# Fitting a minibinder to creatinine amidohydrolase

Let's begin with a phenylalanine. It sits on a strand of our target, creatinine amidohydrolase, in a hydrophobic surface flanked by a helix and an exposed strand edge.

Here is the target: MHSFIPPQRFFPYLSWTDIDSMEDKENVVIVQPIGAIEQHGPHLPIAVDAAISLGVLGKALEKLPPEIPCYALPCLYYGKSNEHWGFPGTITLSANTLISVISEVAQSIYRSGFRKLILMNSHGGQPQIMDIVARDIHQKYQDFSLFPFLLGESLILLRNY

And here is the starting design, a 63-residue minibinder: EEEPVYADPSGNVATGPEATVIILLEMIRNPELVEQLAQNDGRATVGDYVYVYRRTPLYRRRR

In silico complex, binder last:
């Protein structure tokens, strides 16, 4: 169930009382990995996007000092993959459905007291959906920070002296 | 073609998946980065960082 995620960092393994008693939730980062089910050539499985997301996230969480709280949600395996309809095995949601799913997951995290959510997207066909959700949810809950990014292409960090 | 990049003043450089791991760790360790990135179109300057940004802006800029 937790895949590559360390079990102590996997959000669904917390009890409701663990979550209720957690201190300083506004500074706890929650991560939602998002993939897709679509072709990646004749020899790779259709789950490659999800596997990459979970592998990168699992590696990061293994390096995190145990005193720093951070939790991963289950991967959303179904994305917007309708550009791949020509290949059997493609599973796709409509854009509106995916917006609703991610928005409702985000609202549930907010209601639990968390204020920082990373949308870790591994599928190049859906970053605009993540951007829409992030802006709409922040407008509704102005103390809630959703940060979407596309794995592999989105981030640059330069650390100062 | 372009990939994630991390660099620091000590000469440590990473690209690709290794850089993504490092950048995720920095965001997790410094939650204000998440807040600033979300508020500033995927860009932030916080503490020891020169800048952090999403290569693809959250919104299309108008001049």
């Amino acid at each position: 169930m937790h895949s590559f995620i360390p079990p102590q960092r996997f959000f669904p393994y917390l009890s409701w009382t663990d979550i209720d008693s957690m201190e300083d939730k506004e500074n706890v980062v929650i991560v939602q990995p998002i993939g897709a089910i679509e072709q990646h050539g004749p020899h790779l499985p259709i789950a490659v996007d999800a596997a990459i997301s979970l592998g990168v996230l699992g590696k990061a969480l293994e390096k995190l000092p145990p005193e720093i709280p951070c939790y991963a949600l289950p991967c959303l395996y179904y994305g917007k993959s309708n550009e791949h309809w020509g290949f059997p095995g493609t599973i796709t949601l409509s854009a509106n459905t995916l917006i609703s799913v991610i928005s409702e997951v985000a609202q549930s995290i907010y209601r639990s007291g968390f204020r920082k959510l990373i949308l870790m997207n591994s599928h190049g066909g859906q970053p605009q959906i993540m951007d829409i959700v992030a802006r709409d949810i922040h407008q509704k809950y102005q103390d809630f920070s959703l940060f979407p990014f596309l794995l592999g292409e989105s981030l640059i960090l330069l650390r100062n002296y | 073609e372009e990939e994630p990049v991390y660099a620091d003043p000590s000469g440590n450089v990473a690209t690709g998946p290794e850089a993504t791991v490092i950048i995720l760790l920095e965001m997790i360790r410094n939650p204000e980065l998440v807040e600033q990135l979300a508020q500033n179109d995927g860009r932030a300057t916080v503490g020891d960082y020169v800048y952090v940004y999403r290569r693809t802006p959250l919104y299309r800029r108008r001049r």

Every structure and every verdict on binding here comes from computation, and none from experiment. Each trial makes replacements in the baseline, the best binder so far, and is judged against it.

## The strands and helices around the site

Trial 1 makes P9F and Y53S. The binder's loop residue P9 rests against target R159 and Y161, while Y53, on strand 4, only grazes target S154, L155 and I156. The variant is predicted to bind worse, and its position on the target is uncertain. Losing either a rigid proline or an aromatic ring could be responsible.

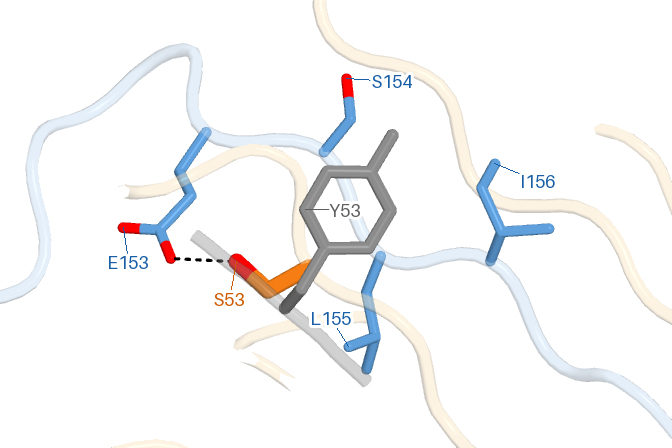
Y53S beside target E153, S154, L155 and I156, with the old side chain gray, the new one orange and target residues blue. The close-ups each come from a single predicted structure, whose polar contacts are dashed; the text follows the consensus of the predictions, so the two can differ.

Trial 2 changes helix 2 with E35L and L37F. Binder E35 brushes target K116 and S145, and binder L37 leans on target F147. Together, the replacements are predicted to destabilize the complex. No reliable arrangement emerges, so we can only suspect that the larger ring crowds F147 or that the lost charge matters.

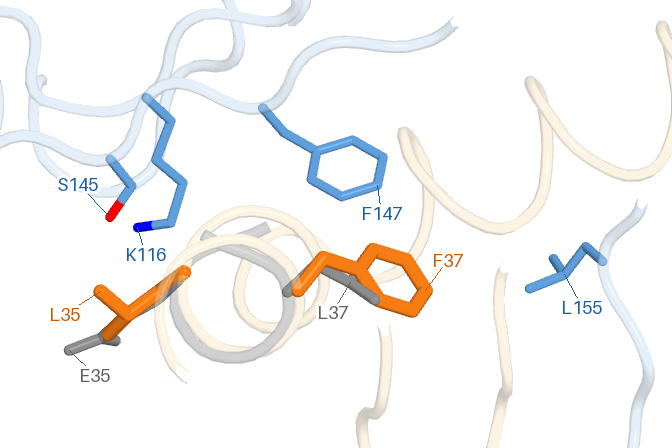
L37F and E35L with target K116, S145, F147 and L155.

Trial 3 is L24G, in helix 1, where the leucine nestles among target A60, M120 and F149. This design is predicted to bind worse and cannot be placed with confidence. Glycine probably leaves a hollow in the hydrophobic interface, and its flexibility may also loosen the helix.

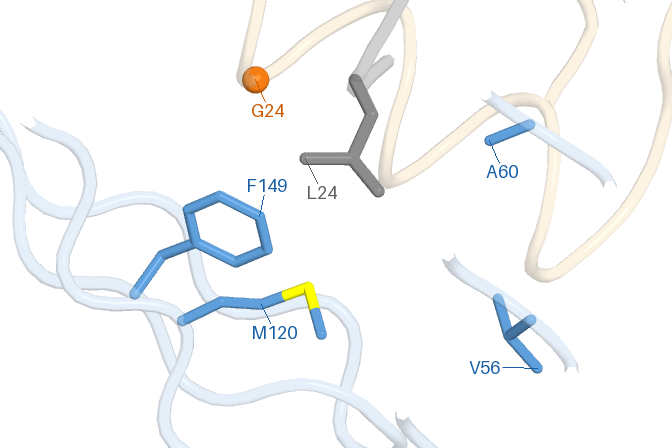
L24G among target V56, A60, M120 and F149.

Trial 4 combines Y6L and V34S. The tyrosine, on strand 1, lies against target L157, and the valine, on helix 2, meets target K116 and I118. The pair is predicted to destabilize the complex, leaving no dependable contacts to read. A polar serine may cover I118 poorly, though the missing ring could matter as much.

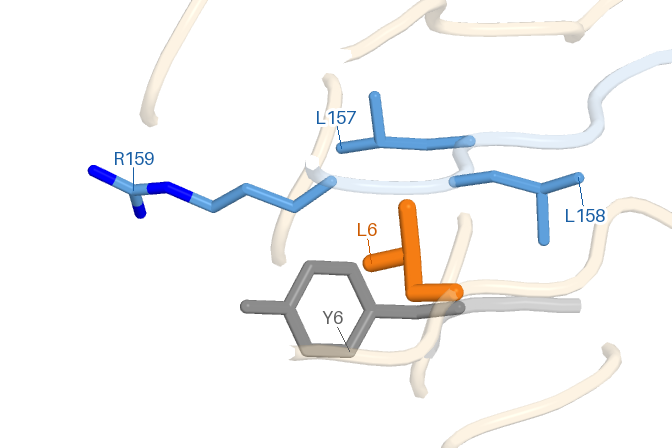
Y6L, laid onto the baseline's pose, near target L157, L158 and R159.

Trial 5 brings I23E and R54V. Binder I23, in helix 1, touches target L155, while the loop arginine skims target S154 and L155. The result is predicted to bind worse, with no clear docking position. Putting a carboxylate against a leucine is a plausible cost, but we cannot separate it from losing the arginine.

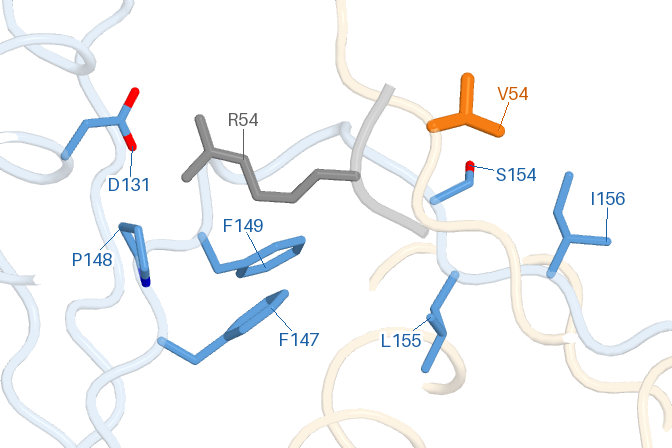
R54V with target D131, F147, F149, S154, L155 and I156.

Trial 6 makes P9A and V34R, changing the proline beside target R159 and Y161 and the valine beside target K116 and I118. It is predicted to destabilize the complex, and the binder's placement is unresolved. Arginine might be repelled by K116, or alanine might relax the loop. None of the replacements so far is kept.

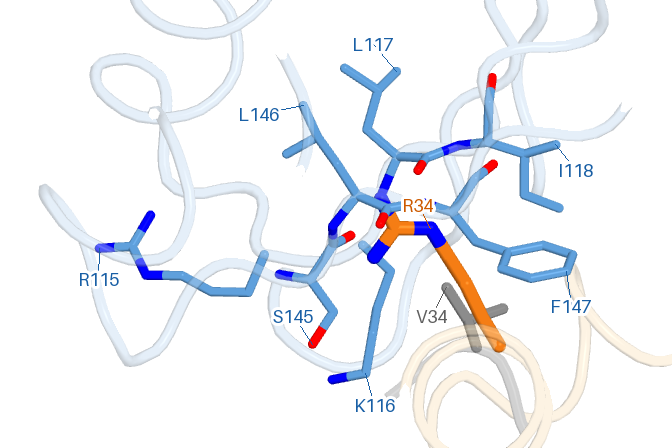
V34R, superimposed on the baseline's pose, near target K116, I118, S145 and F147.

## Around target F149 and the strand edge

Trial 7 pairs I23V with T56S. The isoleucine contacts target L155, and the threonine, in the loop after strand 4, has no steady partner. This design is predicted to bind far better and becomes the baseline.

Binder V23 touches target F149 as well as L155, and binder S56 forms a backbone hydrogen bond with target E153. Elsewhere, binder A7 gains a backbone bond to target L155, and binder D8 and P9 reach target L157, although binder A38 leaves target S145. The smaller side chains may let the binder settle along the strand edge, but neither earns the credit alone.

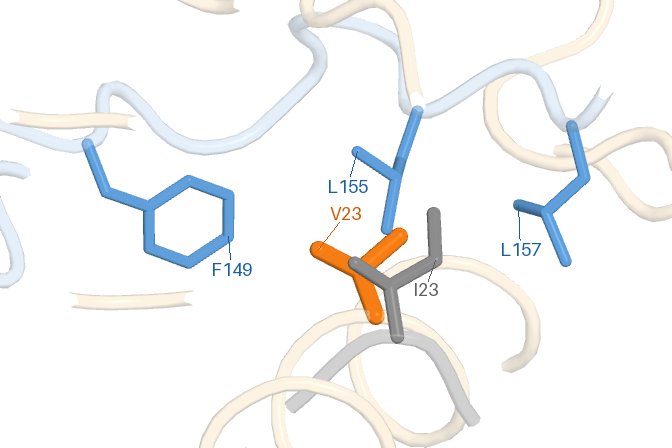
I23V beside target F149, L155 and L157.

Trial 8 makes V23I and M27L, both in helix 1. The valine meets target F149 and L155, and the methionine spans target I118, F147 and F149. The pair is predicted to stabilize the complex, so both are carried forward.

Binder I23 adds target S154, while binder L27 holds I118 and F147 but loses F149. Leucine is less flexible than methionine and may cost less to fix in place. Notice that position 23 is back where it began, which hints that S56 matters in the previous gain.

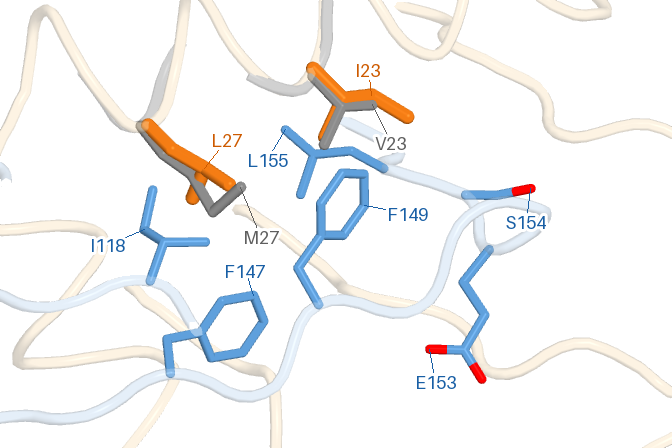
M27L and V23I with target I118, F147, F149, S154 and L155.

Trial 9 is A7V, on strand 1, where the alanine's backbone hydrogen-bonds to the backbones of target L155 and L157. The variant is predicted to bind worse. Valine keeps those bonds and adds contact with target I156, but binder D8, P9 and E26 lose target L157, L158 and L155, respectively. Despite gains at binder Y6 and Y49, the branched side chain seems to nudge its neighbours out of place.

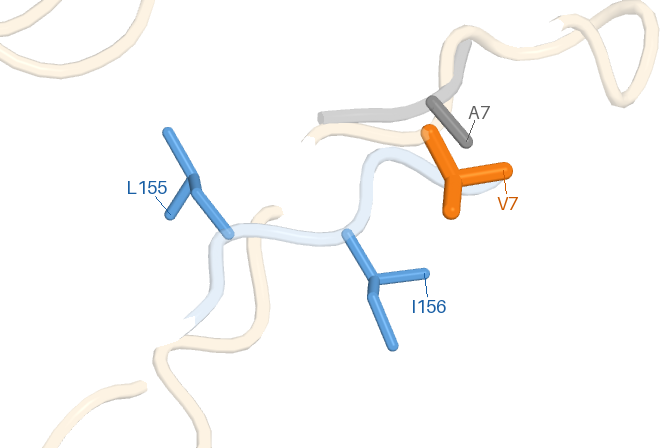
A7V next to target L155 and I156.

Trial 10 alters strand 4 with V50W and Y53Q. The valine pairs its backbone with target L158 and touches target N160. The tyrosine lies against target F147, F149 and E153, hydrogen-bonding to E153 and the backbone of target L150. This combination is predicted to bind far worse.

Binder W50 keeps the valine's contacts and adds a hydrogen bond to N160. Binder Q53 retains F147 and the E153 bond but loses F149 and L150, and binder S56 loses its own bond to E153. The missing tyrosine ring looks the likelier cause, though it is not tested alone.

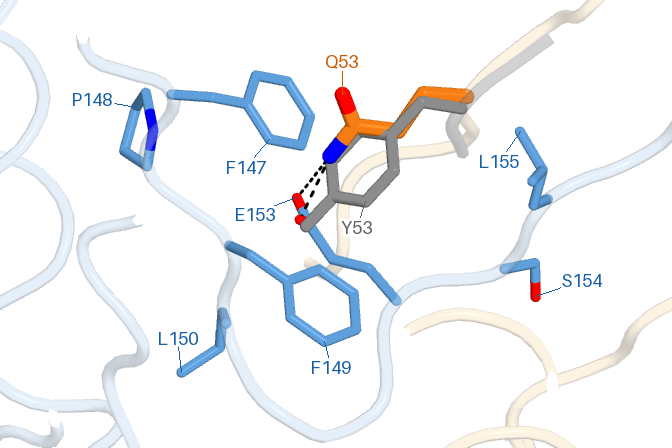
Y53Q among target F147, F149, L150 and E153.

## Helix 1 and its neighbours

Trial 11 makes I28Y and Y49G. The isoleucine, in helix 1, sits against target L64 and C70, and the tyrosine, on strand 4, covers target L157. These replacements are predicted to destabilize the complex severely, and no trustworthy bound structure results. A tyrosine may overfill the space beside L64, while glycine may weaken the strand.

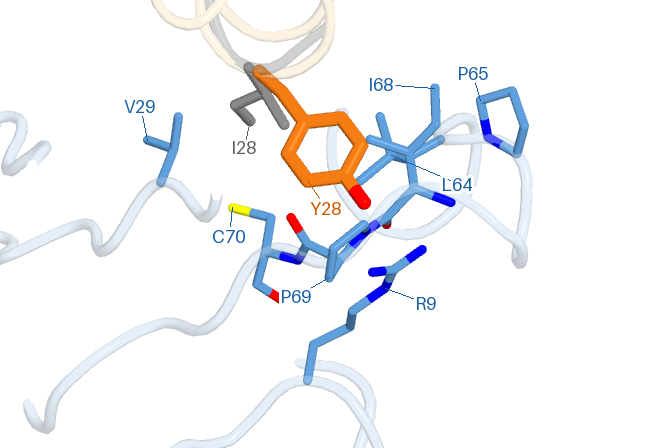
I28Y, overlaid on the baseline's pose, near target V29, L64, I68 and C70.

Trial 12 combines I23Y and A38I. The isoleucine contacts target F149, S154 and L155, and the alanine, in helix 2, touches target F147. The design is predicted to bind much worse.

Binder Y23 adds target E153 and a hydrogen bond to the L155 backbone, and binder I38 stays on F147. However, binder V5 and A7 lose their backbone bonds to L155, and binder L27 leaves target I118. The added bulk apparently buys local contacts at the expense of strand pairing.

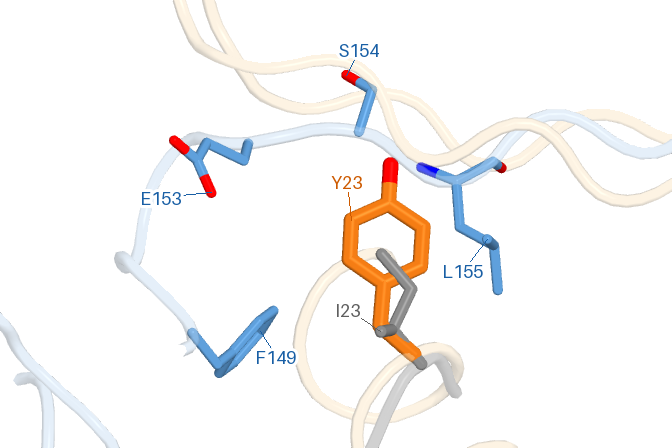
I23Y with target F149, E153, S154 and L155.

Trial 13 is I28L, replacing the isoleucine that meets target L64 and C70. It is predicted to bind better, and this becomes our baseline. Leucine keeps both partners and reaches target A60 and L61. Binder L27 regains target F149 and binder T45 meets target N160, while binder L24, L25 and V34 give up some contact.

These side chains are the same size, so shape is the likely explanation. Leucine branches farther from the backbone, which may suit both this pocket and the binder's helix.

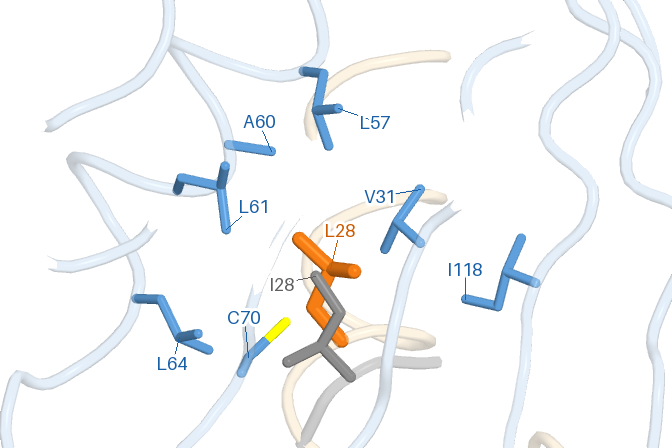
L28 from the I28L replacement, among target L57, A60, L61, L64 and C70.

Trial 14 pairs V21A with R54F. The valine, in helix 1, touches target V56, K59, A60 and K63, and the arginine lies against target S154, bonded backbone to backbone. The pair is predicted to destabilize the complex.

Binder F54 preserves that bond and adds target I156, but binder A21 has no lasting contact, and its neighbour T20 loses V56. Alanine is probably too short to reach the target's helix, although removing the arginine's charge may contribute.

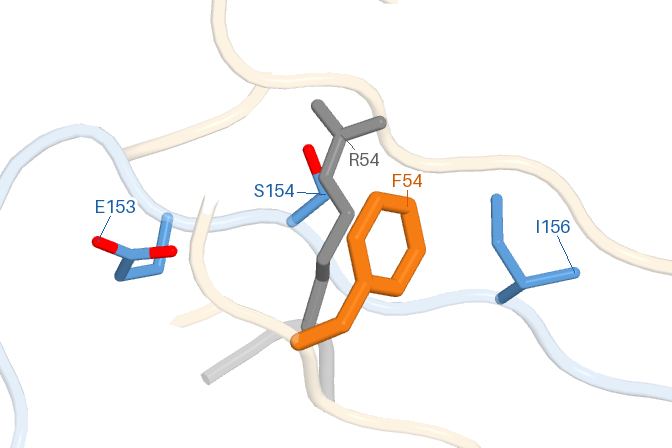
R54F beside target E153, S154 and I156.

## The end of strand 1 and the helices

Trial 15 makes D8Y and V34K. The aspartate, on strand 1, rests on target L157, and the valine on target I118. The variant is predicted to bind far worse, with no convincing placement. Lysine would bring positive charge near target K116 and a hydrophobic patch. Still, every replacement we have seen at binder position 34 has a companion, so its role remains an inference.

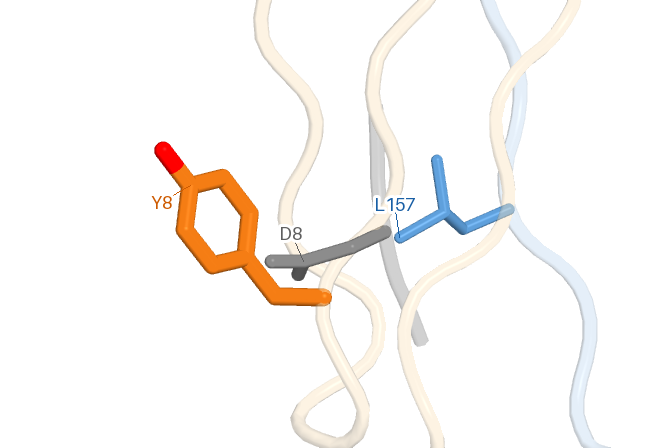
D8Y, laid onto the baseline's pose, beside target L157.

Trial 16 combines P9D and I23V. The proline now lies along target L157, L158 and R159, and the isoleucine against target F149, S154 and L155. Together they are predicted to destabilize the complex greatly, and the new contacts cannot be read reliably. Because valine at 23 appears in an earlier baseline, suspicion falls more on trading the proline for a charged, more flexible residue.

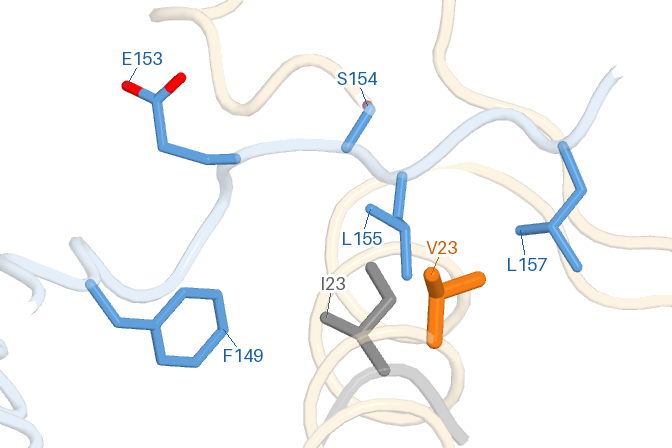
I23V, superimposed on the baseline's pose, near target F149, S154, L155 and L157.

## The whole interface

The best design overall comes from trial 13. It carries M27L, I28L and T56S, and it is predicted to bind far better than the start.

Its sequence is: EEEPVYADPSGNVATGPEATVIILLELLRNPELVEQLAQNDGRATVGDYVYVYRRSPLYRRRR

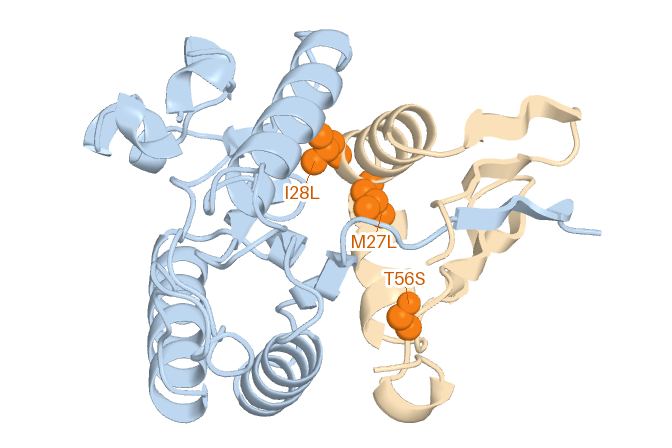
The final complex, with the target pale blue, the binder pale orange and side chains that differ from the start as orange spheres.

So what does this target want? The predictions favor a helix of medium-sized hydrophobic side chains: binder V21 against the target's helix, I23, L24 and L27 around target F149, and L28 between target A60, L61, L64 and C70. The evidence is cleanest for leucine at 24 and 28, where single replacements isolate the effect.

They also favor backbone pairing along target S154 to N160, through binder V5, a small A7, D48, V50, V52 and R54. With less certainty, they favor a binder with proline at 9, valine at 34, tyrosine at 53 against target F147 and F149, and serine at 56 beside target E153.

What they disfavor is stripping side chains from the hydrophobic face, putting charge against it, or adding bulk that disturbs the paired strands, even when the larger residue makes new contacts of its own.